# A nanobody interface with the ribonuclease VapC

## The starting interface

The starting design was a nanobody (VHH) of 120 residues, modelled with its three complementarity-determining regions (CDRs) against a largely helical face of the bacterial ribonuclease VapC. All structures and effects described here were computed, and none was measured experimentally.

Target sequence: MILVDTSAWIDFFRGRRPLAEMVQQSLEANQVAICGPVMTEILRGFKSEKERNVVLPLLEGCRFLSQPDRLWEDAGNCGFHLRRIGKTVKTLDLLIACYAMAHSATILTSDGDFALMKKAGLDIGILP

Starting design: QVQLVETGGGLVQAGGSLRLSCAASGNISRVLMMGWFRQAPGKQRELVAAIYGRVFTYYADSVKGRFTISRDNTKGSVYLQMNSLKPEDTAVYYCAAFFFREDEGLTDYWGRGTQVTVSS

Folding the sequences together gives this model.
Amino acid sequence: MILVDTSAWIDFFRGRRPLAEMVQQSLEANQVAICGPVMTEILRGFKSEKERNVVLPLLEGCRFLSQPDRLWEDAGNCGFHLRRIGKTVKTLDLLIACYAMAHSATILTSDGDFALMKKAGLDIGILP
Amino acid sequence: QVQLVETGGGLVQAGGSLRLSCAASGNISRVLMMGWFRQAPGKQRELVAAIYGRVFTYYADSVKGRFTISRDNTKGSVYLQMNSLKPEDTAVYYCAAFFFREDEGLTDYWGRGTQVTVSS
């Protein structure tokens, strides 16, 4: 199961390699998942109702990951510990990482924050 | 530049079938979505079925289980098989193709439409 983050969705929409092809292949294999934080970022970024009407049915057709039981506490605690070792990552990336761990999903992304979290000890898989 | 040409519309009795075809000319290698929209008189245009990339499909609730969208991956043609047609399906059906462009955002191309009329 592949949790596609916002950076990878944007590359897919715009045809930017290599992530666009990786997202396409994951869609063909019926392996794509989406979580609430990613959905929020995409919905917020539409520049027109036309964009929303074209993109939203695709997102709604993907597997939607349920909210983990301790999402808020785990994301907050992770952010706190990262900051104590000199690392600051966006709150939405902390939430996405928590979804990935709880659902055993690999994160497809070009955002370097996930690599920082993995190096700091989070048990997350990252593609590419 | 992309041009879309629909064929296959016509008059059919309720319960019948029609197959719409959409031929695309021009470069569609980066198309995000191709789909069928319909517009009945006095109503807003609505998305009926879509295909994203090569195989990912969407259907409106009103046609789910009755209509099937497909794509010829070699030629890029898109089809809509319409079964168990109802008078409520009467509309002009449009083929459309959507692209995201770096500078302009979402860009769309539309066919002229084909009339589908379902009689009681």
């Amino acid at each position: 199961m592949i949790l596609v983050d916002t950076s990878a969705w944007i590359d897919f929409f715009r045809g930017r390699r290599p992530l666009a092809e990786m997202v396409q292949q994951s869609l063909e294999a019926n392996q794509v998942a989406i979580c609430g934080p990613v959905m929020t970022e995409i919905l917020r970024g539409f520049k027109s109702e036309k964009e929303r009407n074209v993109v939203l049915p695709l997102l709604e057709g993907c597997r939607f990951l349920s909210q983990p039981d301790r999402l808020w506490e785990d994301a907050g605690n992770c952010g706190f510990h990262l900051r104590r070792i000199g690392k600051t990552v966006k709150t939405l990336d902390l939430l996405i990482a928590c979804y990935a761990m709880a659902h055993s999903a690999t994160i497809l992304t070009s955002d370097g924050d996930f690599a920082l979290m993995k190096k700091a000890g989070l048990d997350i898989g990252i593609l590419p | 530049q992309v041009q879309l040409v629909e064929t296959g519309g016509g008059l059919v009795q309720a319960g019948g079938s029609l197959r719409l075809s959409c031929a695309a000319s021009g470069n569609i290698s980066r198309v995000l979505m191709m789909g069928w929209f319909r517009q009945a008189p006095g109503k807003q245009r609505e998305l009926v079925a879509a295909i994203y990339g090569r195989v990912f499909t969407y259907y409106a609730d009103s046609v789910k289980g009755r209509f099937t969208i497909s794509r010829d991956n070699t030629k890029g043609s898109v089809y809509l098989q319409m079964n168990s047609l109802k008078p409520e399906d009467t509309a002009v059906y449009y083929c459309a193709a959507f692209f995201f462009r770096e500078d302009e955002g979402l860009t769309d191309y539309w066919g002229r439409g084909t009339q589908v009329t379902v009689s009681s």

Numbering is sequential along each chain and follows no antibody scheme. Residues belong to the binder unless identified as the target's.

In CDR1, Leu32 lay against target Phe12 and Phe13, and Met33 against target Val54. CDR2 spanned the target helix bearing Glu21, Gln24, Leu27 and Glu28 and the nearby surface at target Val54, Pro57 and Leu58. CDR3 covered target Lys50, Glu51 and Val54 and reached across to target Arg14 and Arg16. Each candidate was compared with the best design so far, termed the template.

## The nonpolar patch around target Phe13, Val54 and Leu58

Were the binder to take on Leu32→Asn and Phe56→Met, the predicted result would be a large loss of binding. Leu32 had met target Phe12 and Phe13, while Phe56 had covered target Leu27, Leu58 and Gly61. The candidate could not be placed reliably, so its contacts were unknown. A polar amide is plausibly a poor partner for aromatic rings, but its effect could not be separated from that of the methionine.

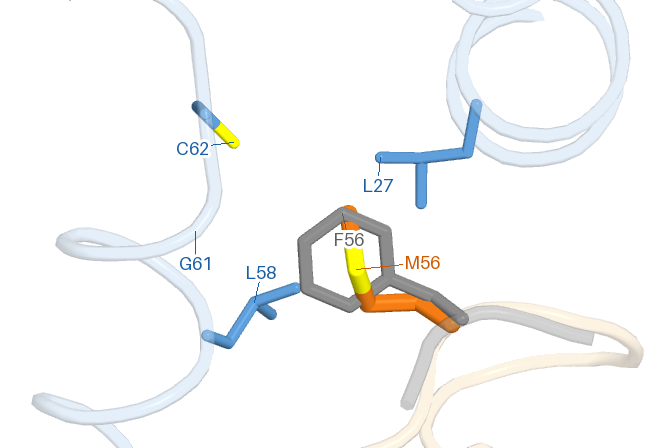
Phe56→Met is shown beside target Leu27, Leu58 and Gly61, with the old side chain in gray, the new one in orange and target residues in blue. In every panel, a dashed line is a polar contact in that particular model; the discussion ignores those that don't recur across predictions.

Tyr52→Gln with Phe100→Tyr, compared with the template, was predicted to reduce affinity sharply. Tyr52 had hydrogen-bonded to the backbone of target Val54 and rested on target Val54 and Leu58, and Phe100 had sat among target Phe13, Arg14, Glu51 and Val55. No dependable model of the complex emerged. Either removing the ring at 52 or burying a hydroxyl at 100 could have been responsible.

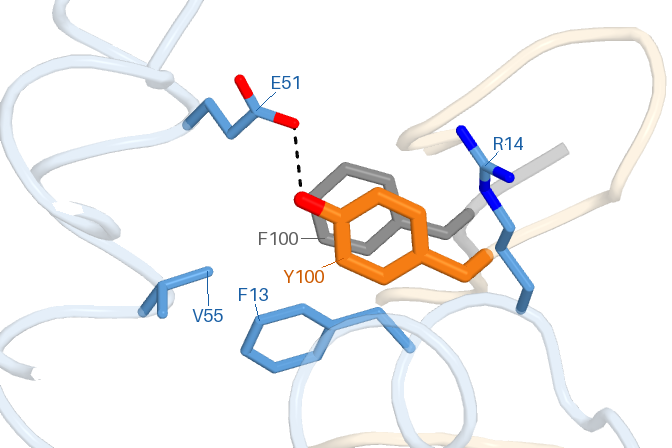
Phe100→Tyr is shown among target Phe13, Arg14, Glu51 and Val55.

The candidate carrying Phe98→Gly and Leu106→Arg was assessed against the template, and its modelled binding was judged far worse. Both original side chains had lain on target Lys50 and Val54, with Leu106 also reaching target Glu51. The new binding mode was uncertain, but glycine would strip away nonpolar cover, and arginine would bring a positive charge toward target Lys50.

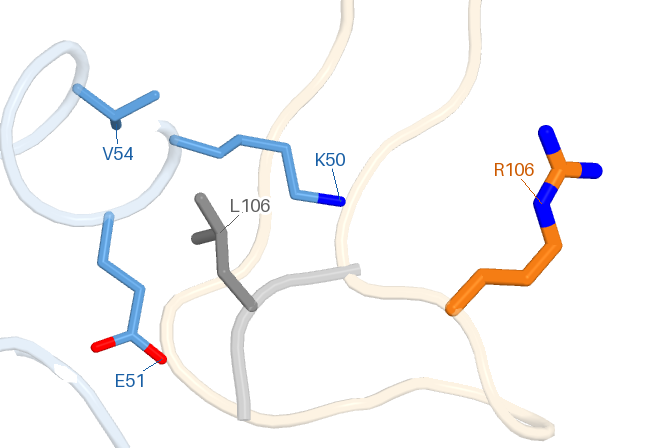
Leu106→Arg, laid onto the earlier design's pose, is shown with target Lys50, Glu51 and Val54.

## CDR2, the target Glu28 helix and neighbouring contacts

Ile28→Thr, Val55→Thr and Phe56→Ile together were a predicted gain for binding, and this candidate became the template. Val55 had merely rested against target Glu28, whereas the similarly sized threonine hydrogen-bonded to it. Ile56 kept target Leu27 and exchanged target Leu58 and Gly61 for Glu28, while Arg54 gained a backbone hydrogen bond with target Gln24. Position 28 in CDR1 made no lasting contact in either form. Pairing a hydroxyl with a carboxylate was a plausible contribution, although no mutation was tested alone.

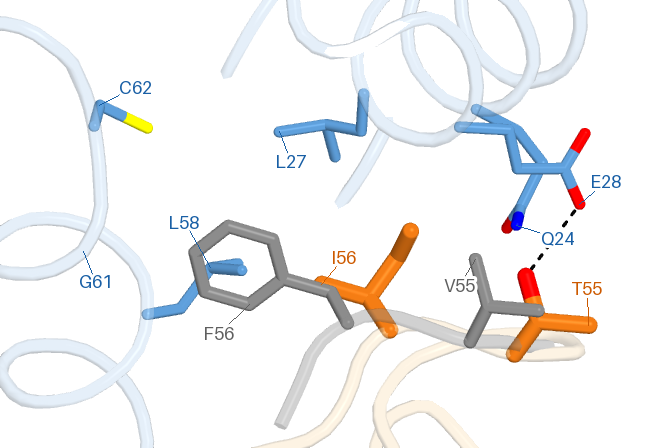
Phe56→Ile and Val55→Thr are shown with target Gln24, Leu27, Glu28 and Leu58.

I would call Arg54→Ser with Ile56→Leu a setback for predicted binding. Arg54 had formed salt bridges with target Glu21 and Glu28 and engaged target Gln24; the short, neutral serine offered only a hydrogen bond to target Glu28. Leu56 contacted target Leu58 in place of Leu27 and Glu28, and Thr55 lost its hydrogen bond. The pair appeared to loosen the hold on this acidic helix.

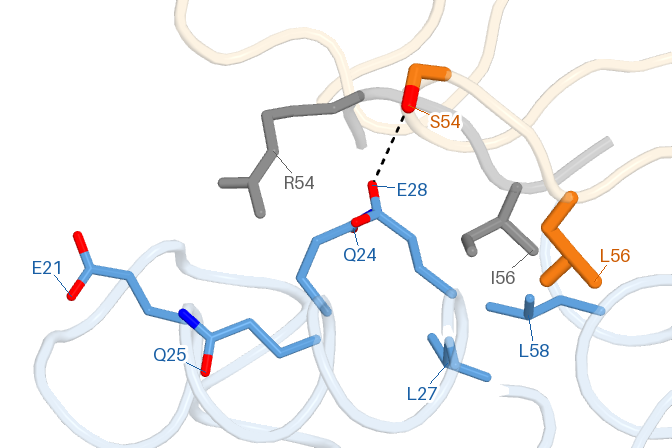
Arg54→Ser and Ile56→Leu are shown with target Glu21, Gln24, Leu27, Glu28 and Leu58.

Had the binder adopted Met33→Gly, Tyr58→Ala and Phe100→Ala, the expected result would have been much weaker binding. Gly33 no longer reached target Val54. Ala58 still met target Pro57, and Ala100 kept target Phe13 and Arg14 but lost Glu51. The nanobody shifted, separating Arg54 from target Glu21 and Gln24 and bringing Arg30 near the like charge of target Arg17. Removing so much side-chain volume probably left the surfaces poorly matched.

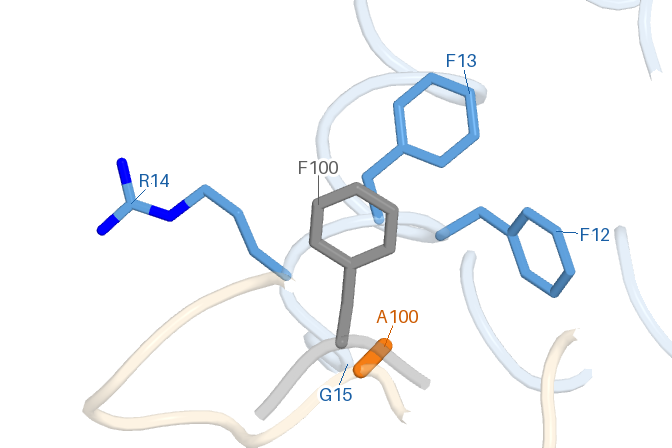
Phe100→Ala is shown near target Phe12, Phe13 and Arg14, with the old binder laid onto the new pose.

Arg54→Gln with Leu106→His, relative to the template, was predicted to lower affinity greatly. Gln54 only grazed target Gln24 and could not replace the salt bridges. His106 hydrogen-bonded to target Ser48 but gave up target Val54, while Leu32 lost target Phe13 and Glu102 lost its salt bridge with target Arg16. The new polar contact apparently did not repay the lost charge pairing and nonpolar burial.

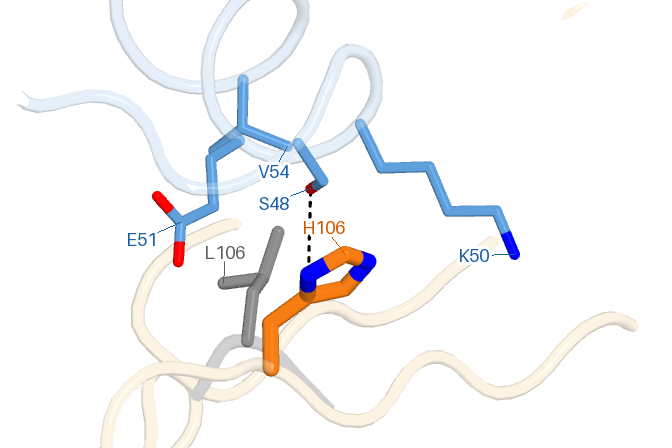
Leu106→His is shown with target Ser48, Lys50, Glu51 and Val54.

When the candidate combining Gly53→Tyr, Thr55→His and Ile56→His was evaluated, its computed binding was judged far worse. Tyr53 reached target Phe12 and Gln24, where glycine had scarcely made contact. However, His55 had no stable partner, and His56 left target Leu27 and Glu28 for Gly61. The binder moved, and Arg54 lost its salt bridge with target Glu21, suggesting that the loop could not seat all three rings in its former position.

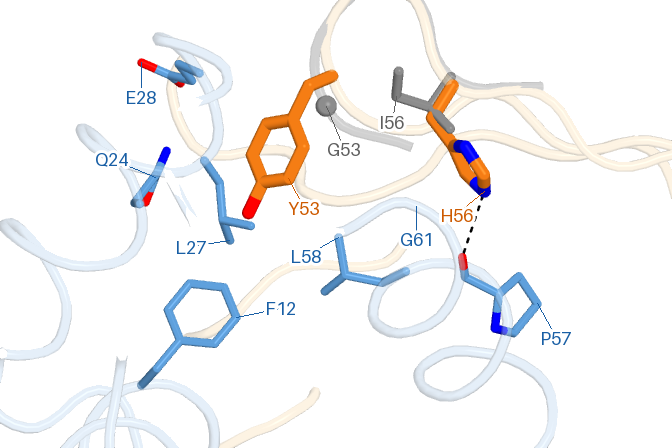
Ile56→His and Gly53→Tyr are shown with target Phe12, Gln24, Leu27, Glu28 and Gly61, with the old binder laid onto the new pose.

## Position 32 and the surrounding rim

Leu32→Phe with Gly105→Ile was a gain for modelled binding, and both mutations entered the template. Phe32 retained target Phe12 and Phe13 and extended to target Val54, Val55 and Leu58, whereas Ile105 only brushed target Lys47. In CDR3, Glu104 gained a salt bridge with target Arg14 and Leu106 a backbone hydrogen bond with target Lys50, while Glu102 lost its bridge to target Arg16. The larger ring plausibly filled the nonpolar patch more completely, though the CDR3 rearrangement may also have mattered.

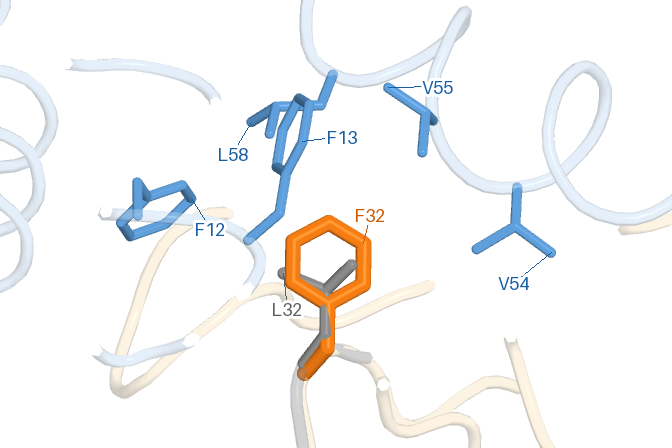
Leu32→Phe is shown among target Phe12, Phe13, Val54, Val55 and Leu58.

I would count Thr55→Ser with Ile105→Gly a winner for predicted binding, and it became the template. Ser55 hydrogen-bonded to target Gln24 as well as Glu28. With glycine restored at 105, Glu102 formed salt bridges with target Arg14 and Arg16, Glu104 gave up those with target Arg14 and Lys47, and Leu106 gained a backbone hydrogen bond with target Glu51. A less hindered hydroxyl and a more flexible CDR3 could each have helped.

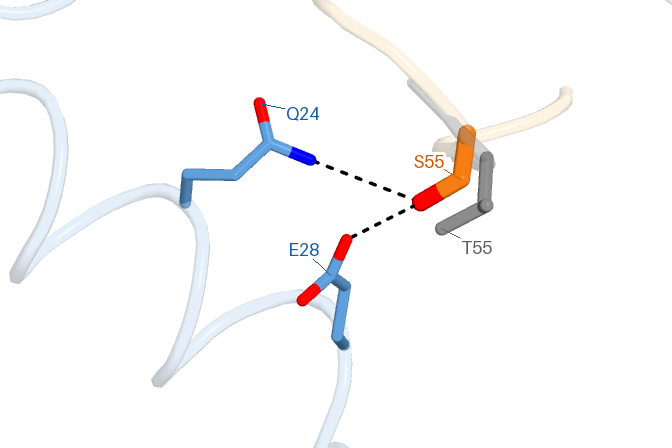
Thr55→Ser is shown beside target Gln24 and Glu28.

Were Phe32→Met and Tyr58→Glu introduced, the predicted result would be a loss of binding. Of the patch that Phe32 had spanned, Met32 kept only target Phe13. Glu58 still lay on target Pro57, while Phe100 lost target Arg14. A flexible chain probably filled the site less well than a ring, although placing a charge against proline may have added to the cost.

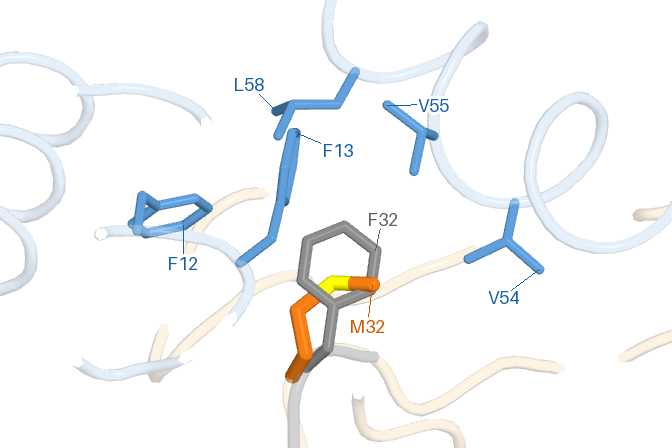
Phe32→Met is shown among target Phe12, Phe13, Val54, Val55 and Leu58.

Gly53→Arg with Tyr58→His was predicted roughly to preserve the affinity of the template, which was retained. Arg53 reached target Phe12, where glycine had only skimmed target Gln24, and His58 lay on target Pro57 as tyrosine had. Both positions seemed to allow some variation, unless opposing effects cancelled.

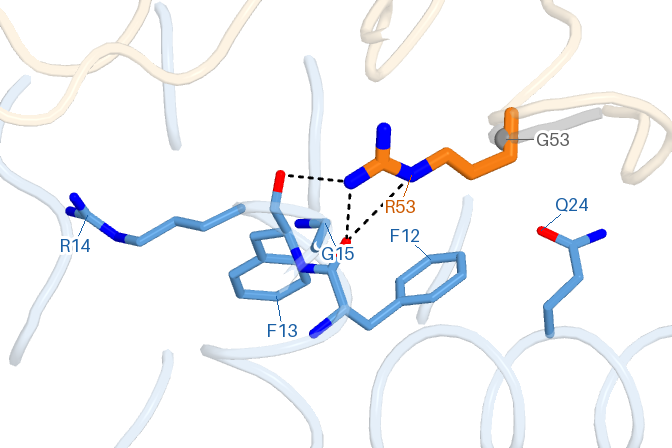
Gly53→Arg is shown with target Phe12, Phe13, Arg14 and Gln24.

## Around the target Lys50–Leu58 segment

The candidate with Tyr52→His and Phe98→Ser was set against the template, and its predicted binding was judged far worse. His52 preserved both the hydrogen bond to the backbone of target Val54 and the contact with target Leu58. Ser98 lost target Lys50 and hardly reached target Val54, and Asp108 no longer lay against that lysine. The contacts pointed toward the missing ring at 98, without excluding a cost at 52.

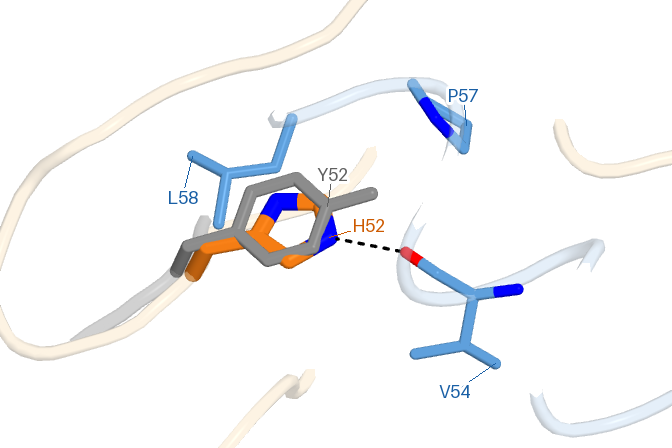
Tyr52→His is shown with target Val54, Pro57 and Leu58.

Tyr52→Lys with Gly105→Gln was a heavy loss for computed binding. No trustworthy arrangement of the complex was obtained, so new contacts could not explain the result. Lysine would put a charge where tyrosine had met target Leu58 and the Val54 backbone, and glutamine might constrain CDR3 near target Lys47 and Glu51.

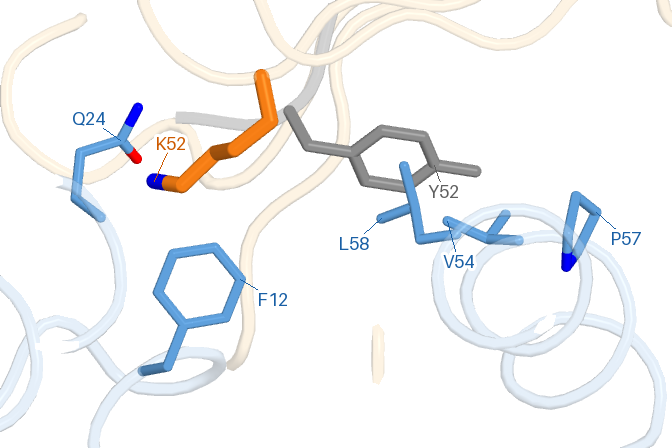
Tyr52→Lys is shown with target Phe12, Val54, Pro57 and Leu58.

I would describe Met33→Gly with Leu106→Ile as a severe setback for predicted binding. Gly33 again lost target Val54. Ile106 kept the backbone hydrogen bond with target Glu51 but exchanged target Lys50 and Val54 for Phe13 and Val55. Phe32 also lost target Phe12, Val55 and Leu58, suggesting that its fit depended on the surrounding side chains.

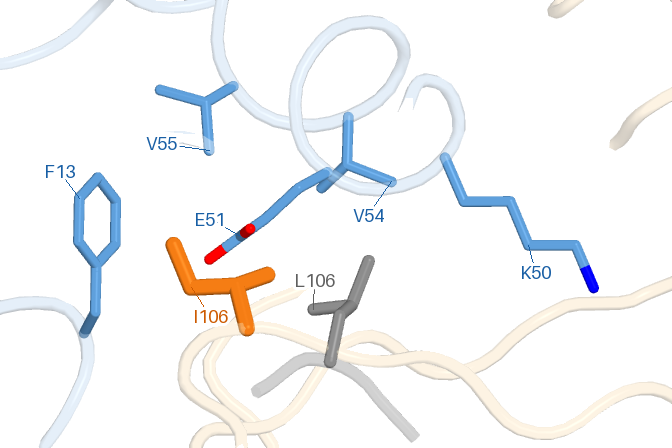
Leu106→Ile is shown with target Phe13, Lys50, Glu51, Val54 and Val55.

Had the binder taken on Ser55→Glu, Tyr58→Gln and Asp108→Tyr, the expected result would have been a large loss of binding. The original residues had hydrogen-bonded to target Gln24 and Glu28, covered target Pro57 and formed a salt bridge with target Lys50, respectively. The candidate's placement was unresolved. Repulsion between Glu55 and target Glu28 and removal of the charge at 108 were both plausible causes.

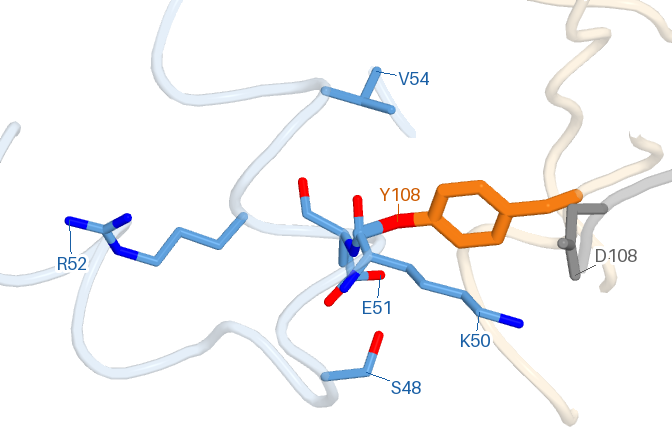
Asp108→Tyr is shown with target Ser48, Lys50, Glu51 and Val54.

## The interface as a whole

The best design carried Ile28→Thr, Leu32→Phe, Val55→Ser and Phe56→Ile. It was predicted to bind far better than the starting design, and its interface was modelled with confidence.

Final design: QVQLVETGGGLVQAGGSLRLSCAASGNTSRVFMMGWFRQAPGKQRELVAAIYGRSITYYADSVKGRFTISRDNTKGSVYLQMNSLKPEDTAVYYCAAFFFREDEGLTDYWGRGTQVTVSS

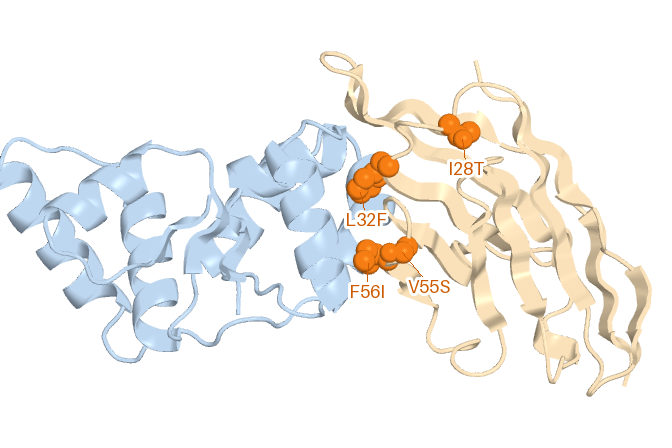
The final complex is shown with the target in pale blue, the binder in pale orange and the side chains that differ from the start as orange spheres.

Because mutations were always combined, the preferences of single positions remained inferences. At the centre, the predictions favored large nonpolar side chains: phenylalanine at 32, spanning target Phe12, Phe13, Val54, Val55 and Leu58, supported by Met33, Phe98, Phe100 and Leu106. Tyr52 added a ring against target Leu58 and a hydrogen bond to the target backbone, and every candidate that replaced it fared far worse.

At the rim, they favored complementary polar groups: arginine at 54 for target Glu21 and Glu28, a small hydroxyl side chain at 55 for target Gln24 and Glu28, and acidic residues at 102 for target Arg14 and Arg16 and at 108 for target Lys50. Isoleucine at 56 suited target Leu27, and tyrosine or histidine at 58 suited target Pro57.

The predictions disfavored candidates that truncated the central side chains or made them polar, removed the charge at 54, crowded CDR2 with several new rings, or set an acid opposite target Glu28. Overall, they favored a well-filled nonpolar centre bordered by matched charges and hydrogen bonds.